Scientist: The target is thioredoxin from the Terrabacteria group, with this sequence: MSKLDITSFEDFKEKIAGNETVLVDFYAVWCGPCKMTAPIIEEIAAEAQDFKVYKVDVDNVPDAAVAYGVSSIPTIISFKGGKEHARHIGYGDKNTLLALLK

The starting minibinder is: NKEFKDFEEFLEFYKEITSDLEEELEEIVENGYSKEELEDLLDEWLAEHAEFKEYAEEFAGAIDAGSEEYDELTDILVRFLRIYQRIKDLLENQ

Modelled complex:
């Protein structure tokens, strides 16, 4: 479990609600493409200056996944002002995922 | 409690479990559902999903990204999520 993990739906709602841009990686621990995406998400998080990065294990926080219609994993969603801004479904390289912030 | 000989047996079992949950939900909705019936189904969903998660995590080290087995696991997860969403939506309409 990464320090980026959100572990409750209440915390998820709080984390996305601010004025900052928030990038969220929806994943499951058994998901191979999610494992390939994880180090990229960690790298983006380590370099983030004007946005926040979190992860949601859809098996642990199904409410967050259903609230945003996550029907495939990984799904990476950017939030601006508490609202979904963009999403990428499946494996994505760093440039692809950073583009979600634009 | 459950023991699976291999990953294929595990997948077939949870395909059947999600199908059974879907059928039960359909029957409850068709016959005029009650809050109690939906809460009982949610309890069943929670128990089955927790076991699915445990076994999926156990098999995770043996499954290659992009394999058919992987796609089947994802399909099962999606079915669990759809059932969950449906139950929660119906409970909110009570």
């Amino acid at each position: 479990m990464s320090k980026l993990d959100i572990t409750s739906f209440e915390d998820f709602k709080e984390k996305i609600a601010g004025n900052e841009t928030v990038l969220v990686d929806f994943y499951a621990v058994w998901c191979g493409p999610c494992k390939m995406t994880a180090p990229i998400i960690e790298e983006i998080a380590a370099e983030a200056q004007d946005f926040k990065v979190y992860k949601v294990d859809v098996d642990n926080v199904p409410d967050a996944a259903v609230a945003y219609g996550v029907s495939s994993i990984p799904t990476i969603i950017s939030f601006k002002g508490g609202k979904e801004h963009a999403r990428h479904i499946g494996y994505g390289d760093k440039n692809t995922l950073l583009a979600l912030l634009k | 409690n459950k023991e699976f000989k291999d990953f294929e047996e595990f997948l077939e079992f949870y395909k059947e479990i999600t199908s059974d949950l879907e059928e039960e939900l359909e029957e409850i909705v068709e016959n005029g559902y009650s809050k109690e019936e939906l809460e009982d189904l949610l309890d069943e969903w929670l128990a089955e999903h927790a076991e699915f998660k445990e076994y999926a995590e156990e098999f995770a080290g043996a499954i290659d990204a992009g394999s058919e087995e992987y796609d089947e696991l994802t399909d099962i997860l999606v079915r669990f999520l759809r059932i969950y969403q449906r139950i929660k939506d119906l409970l909110e309409n009570q």

Colleague: All the structures and binding outcomes here come from computation, and none has been measured.

Scientist: What happens with three binder edits: methionine in place of Glu57, lysine in place of Ala60 and tyrosine in place of Leu73?

Colleague: Predicted binding is greatly reduced. In the parent sequence, Glu57 rests against the target's Val29, while Ala60 and Leu73 both meet its Trp30. Larger side chains may crowd that tryptophan, but the design has no reliable bound structure, and no single edit can be blamed.

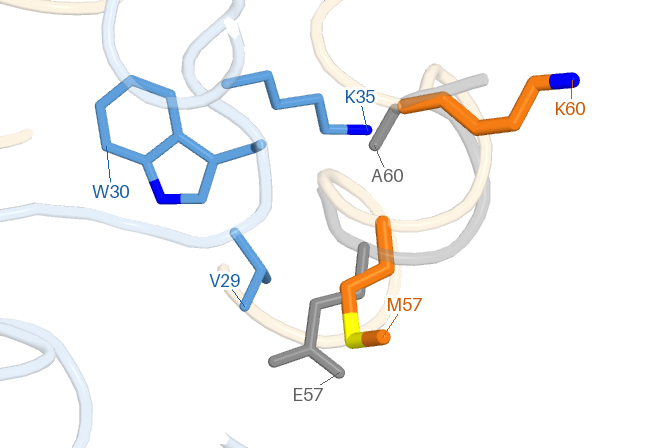
Lysine at 60 and methionine at 57 near target Val29, Trp30 and Lys35, with old side chains gray, new ones orange and target residues blue. The close-ups each come from a single predicted structure, whose polar contacts are dashed; the text follows the consensus of the predictions, so the two can differ.

Scientist: And on helix 3, phenylalanine in place of Leu81, lysine in place of Tyr84 and glutamine in place of Lys88?

Colleague: The predicted effect is strongly negative. Leu81 and Tyr84 cover the target's Pro62 and Val66, while its Asp63 takes a hydrogen bond from Tyr84 and a salt bridge from Lys88. Changing all three may disrupt both the packing and the polar pairing, though the new arrangement is uncertain.

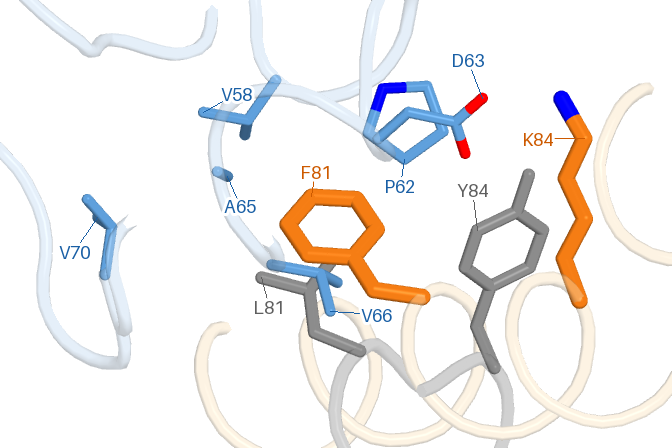
Phenylalanine at 81 and lysine at 84 near target Pro62, Asp63 and Val66.

Scientist: What about just alanine in place of Leu81?

Colleague: That design is predicted to bind worse, and its placement is unclear. Alanine's methyl group probably cannot cover the target's Pro62 and Val66 as leucine does, and no other edit makes up the difference.

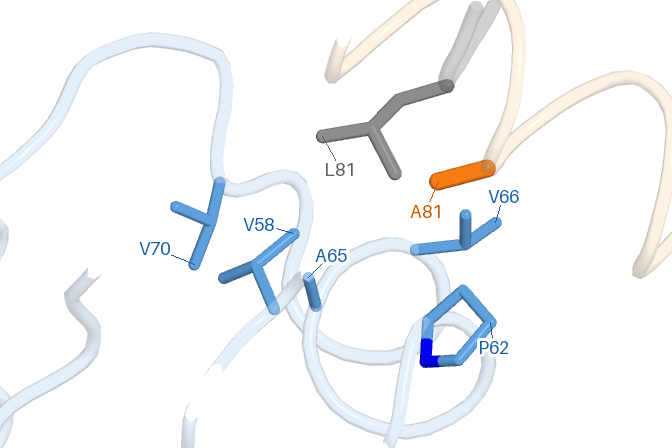
Alanine at 81 near target Pro62 and Val66.

Scientist: And valine in place of Leu81?

Colleague: Predicted affinity decreases sharply, with no dependable docking. Valine fares worse than the smaller alanine, so lost reach toward the target's Pro62 and Val66 cannot be the whole explanation. It branches close to the backbone, which may suit this helix poorly.

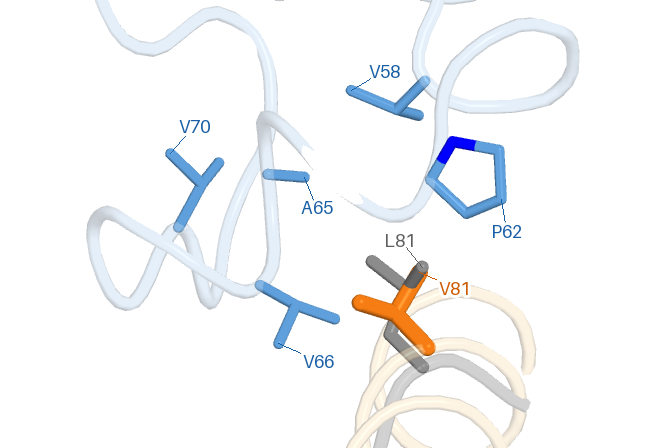
Valine at 81 near target Pro62 and Val66.

Scientist: How does asparagine in place of Val78 fare?

Colleague: The predicted effect is negative. Val78, on helix 3, lies against Ser71 in a target loop. Asparagine's amide is costly to bury without hydrogen-bond partners, which might explain this, but the modelled complex is too uncertain to say.

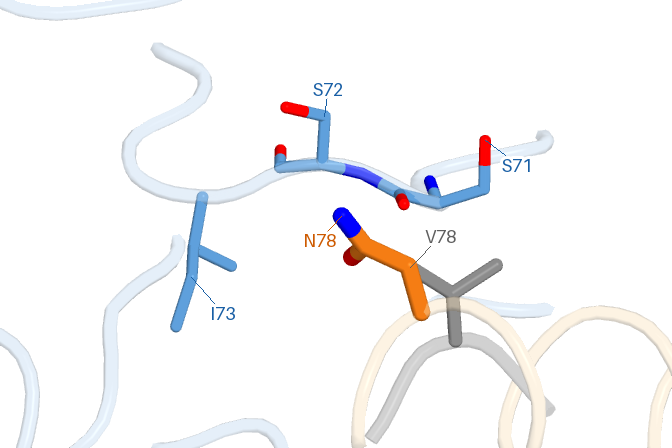
Asparagine at 78 near target Ser71, Ser72 and Ile73.

Scientist: Suppose the binder has methionine in place of Leu77, phenylalanine in place of Leu81 and methionine in place of Gln85?

Colleague: It is predicted to bind much worse. Leu77 fits among the target's Trp30, Val58 and Ile73, and both Leu81 and Gln85 touch its Val66. The replacements are all hydrophobic, so shape may be the problem. With no trustworthy complex, their effects cannot be separated.

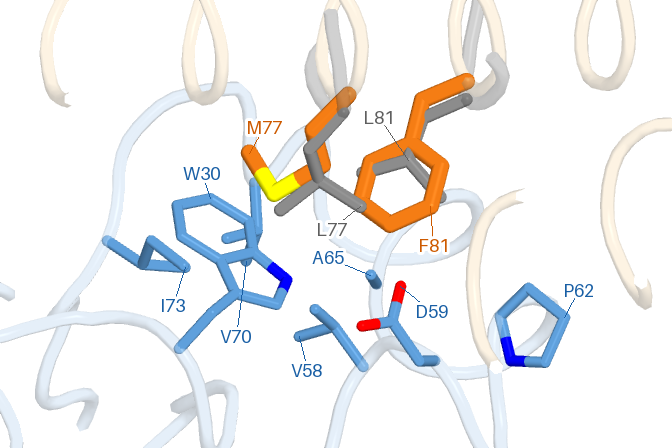
Methionine at 77 and phenylalanine at 81 near target Trp30, Val58, Pro62 and Ile73.

Scientist: What about isoleucine in place of Val78, alanine in place of Leu81 and tyrosine in place of Gln85?

Colleague: Predicted binding is improved, and this becomes the parent sequence. Ile78 keeps the contact with the target's Ser71. Ala81 retains target Pro62 but gives up Val66, while Tyr85 spreads across the target's Asp63, Val66 and Ala67, where glutamine reached only Val66. Binder Leu77 also gains the target's Asp59. Meanwhile, binder Tyr84 loses its Val66 contact and its hydrogen bond to Asp63, and binder Glu57 no longer sits close to the like-charged target Asp57.

Scientist: Yet alanine at 81 is unfavorable alone?

Colleague: Yes, so its neighbors appear to matter. The tyrosine ring may cover surface that alanine leaves open, although no design isolates that effect.

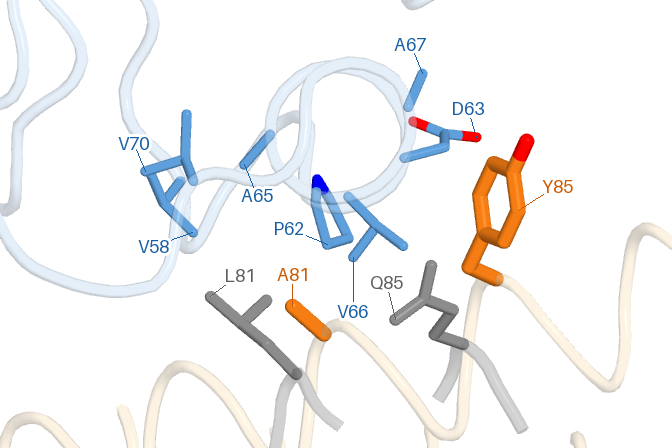
Alanine at 81 and tyrosine at 85 near target Pro62, Asp63, Val66 and Ala67.

Scientist: On that parent sequence, what does serine in place of His49 do?

Colleague: Predicted affinity falls steeply. His49, on helix 2, leans against the target's Asp59 and hydrogen-bonds to it. Serine can form hydrogen bonds too, but is probably too short here. No clear binding position emerges.

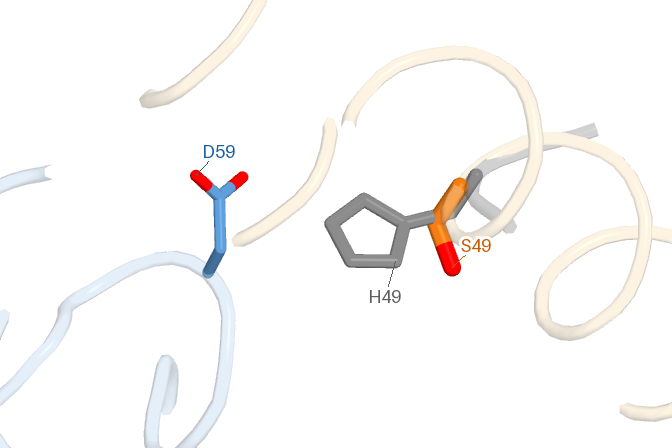
Serine at 49 near target Asp59.

Scientist: And tyrosine in place of Lys53?

Colleague: This design is predicted to bind far worse. Lys53, also on helix 2, runs along the target's Asp59 and hydrogen-bonds to its Asn60. A flexible, positive side chain plausibly suits that acidic, polar loop better than a neutral ring, though where the ring would sit is unresolved.

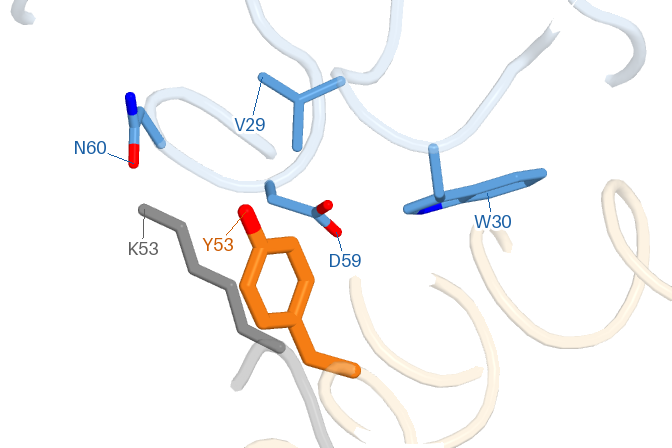
Tyrosine at 53 near target Asp59 and Asn60.

Scientist: What about methionine in place of Phe52?

Colleague: The predicted effect is negative and large, with no well-defined complex. In this parent sequence Phe52 only grazes the target's Asp59, so its contacts don't explain the result. Its ring may instead support the binder's own fold.

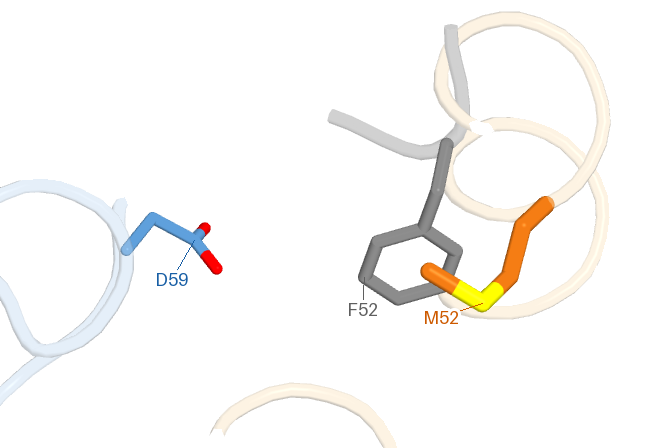
Methionine at 52 near target Asp59.

Scientist: How does tyrosine in place of Ile78 compare?

Colleague: Predicted binding is much reduced. Tyrosine keeps isoleucine's contact with the target's Ser71 and also reaches its Val66 and Val70, so touching more of the target is no guarantee of a better design. Together with the asparagine result, this suggests that the position prefers a compact, nonpolar side chain.

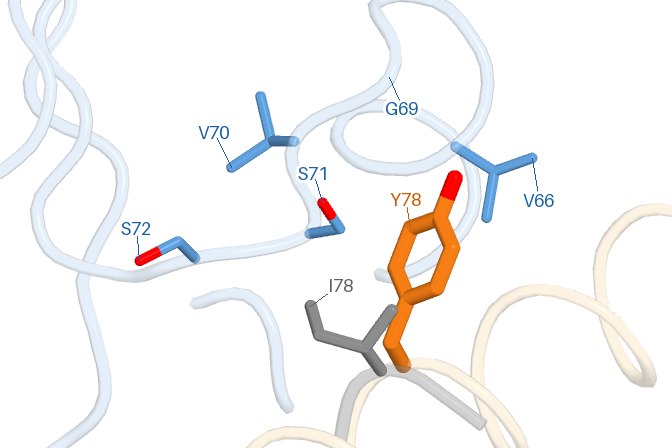
Tyrosine at 78 near target Val66, Val70 and Ser71.

Scientist: What of valine in place of Glu57, leucine in place of Ala60 and tryptophan in place of Arg82?

Colleague: Predicted affinity decreases greatly, and the binder has no settled position. The original residues meet the target's Val29, Trp30 and Val66, respectively. Hydrophobic replacements seem a natural match for those partners, but may not fit the space. Any of the three could be responsible.

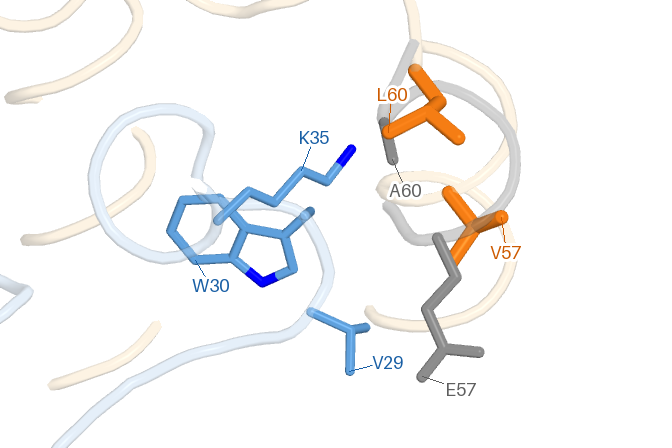
Valine at 57 and leucine at 60 near target Val29, Trp30 and Lys35.

Scientist: And phenylalanine in place of Ala60, by itself?

Colleague: It is predicted to bind much worse. Ala60, in the binder's loop, nestles against the target's Trp30, whereas phenylalanine makes no lasting contact with the target. The loop probably needs a small residue here, which also fits the designs containing lysine or leucine at 60.

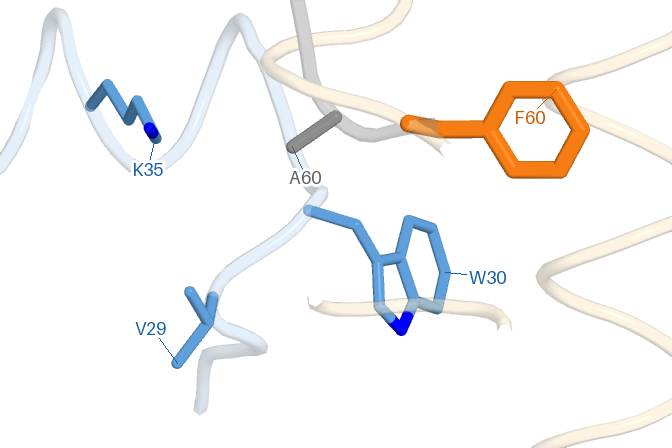
Phenylalanine at 60 near target Val29, Trp30 and Lys35.

Scientist: What does arginine in place of Tyr85 do?

Colleague: Predicted binding is reduced. Arginine still touches the target's Asp63 and Val66, but trades its Ala67 for its Phe9. No salt bridge to Asp63 appears, and a flat ring may cover this partly nonpolar helix better than a flexible, charged chain.

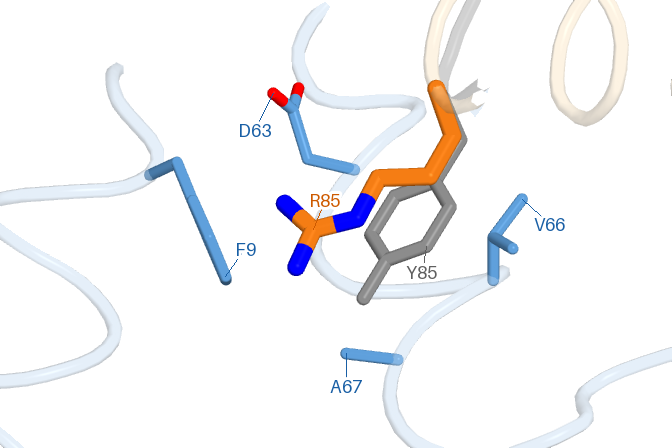
Arginine at 85 near target Phe9, Asp63, Val66 and Ala67.

Scientist: And valine in place of Ala56, lysine in place of Leu73 and aspartate in place of Ala81?

Colleague: The predicted effect is strongly negative. Ala56 and Leu73 border the target's Trp30, and Ala81 sits on its Pro62. The edits add bulk or charge at nonpolar contacts, and Asp81 might also repel the target's Asp59. These are only possibilities, since the edits come together and yield no credible docking.

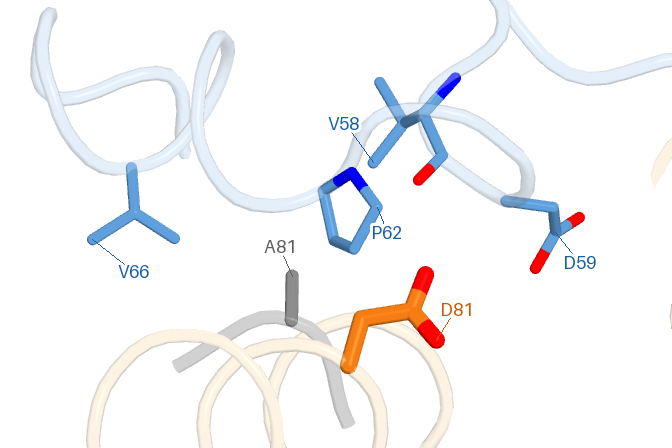
Aspartate at 81, overlaid on the parent sequence's pose, near target Asp59, Pro62 and Val66.

Scientist: What about methionine in place of Leu73?

Colleague: Predicted affinity increases, and the edit is carried forward. Like leucine, methionine lies against the target's Trp30, but the binder's loop now engages differently. Its Gly61 gains a backbone-to-backbone hydrogen bond with target Val29, and its Ile63 does likewise with target Trp30 and Gly32. Binder Ala60 loses its Trp30 contact, and binder Tyr70 leaves the target's Cys31. A flexible, unbranched, nonpolar side chain may let the tryptophan and the loop settle together.

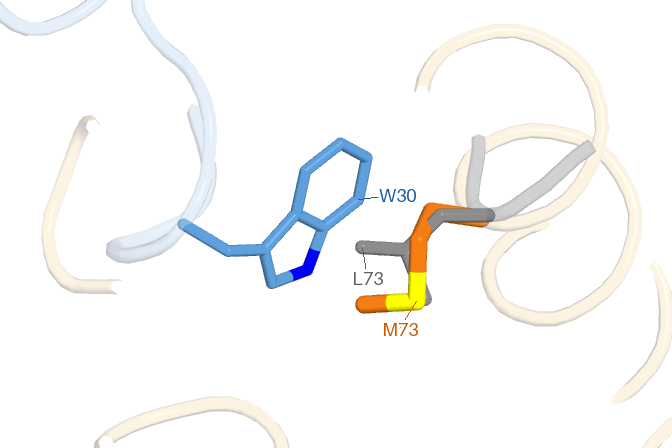
Methionine at 73 near target Trp30.

Scientist: And lysine in place of Leu46?

Colleague: This design is predicted to bind better and becomes the parent sequence. Neither residue at this helix 2 position keeps a steady hold on the target, so contacts don't account for the gain. Lysine may favor the helix or offset some of the binder's negative charge.

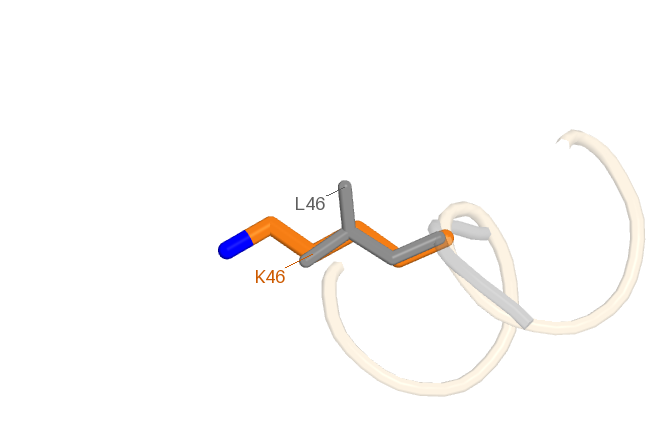
Lysine replacing leucine at binder position 46.

Scientist: What happens with serine in place of Leu77?

Colleague: Predicted binding is greatly reduced. Leucine touches the target's Trp30, Val58, Asp59 and Ile73, while serine offers only a hydrogen bond to Asp59. Binder Tyr70 regains target Cys31, but binder His49 loses its hydrogen bond to Asp59, and binder Ala62 and Ile63 lose their backbone bonds to Trp30. Removing this hydrophobic anchor seems to loosen the surrounding interface.

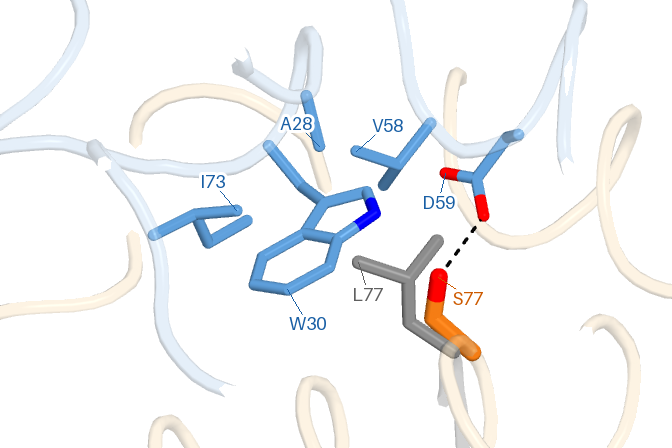
Serine at 77 near target Trp30, Val58, Asp59 and Ile73.

Scientist: Which design is best overall?

Colleague: The one carrying Lys46, Met73, Ile78, Ala81 and Tyr85. It is predicted to bind far better than the starting binder, with a confidently modelled interface. Its sequence is: NKEFKDFEEFLEFYKEITSDLEEELEEIVENGYSKEELEDLLDEWKAEHAEFKEYAEEFAGAIDAGSEEYDEMTDILIRFARIYYRIKDLLENQ

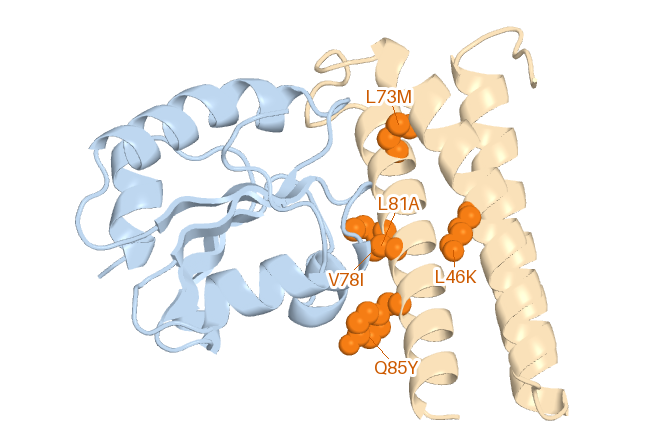
The final complex, with the target pale blue, the binder pale orange and side chains that differ from the start as orange spheres.

Scientist: So what does this target want from a binder?

Colleague: The predictions favor nonpolar packing around the target's Trp30, with leucine at binder position 77, methionine at 73 and tyrosine at 70. Beside these, the backbone of binder residues 61 to 63 pairs with the target's Val29, Trp30 and Gly32. The target's Asp59 and Asn60 suit polar partners with reach, namely the binder's His49 and Lys53. Farther along, the predictions favor compact, nonpolar Ile78 against target Ser71, and Ala81 accompanied by Tyr85, with Tyr84 alongside, over the target helix from Pro62 to Ala67. They also favor the binder's Phe52 and Lys46, although neither has much to do with the target directly.

Scientist: And what should a binder avoid?

Colleague: The predictions disfavor bulk at binder position 60, asparagine or tyrosine at 78, serine at 49 or 77, tyrosine at 53 and arginine at 85. They also argue against shortening Leu81 on its own, since alanine there is part of a better design only when its neighbors change with it.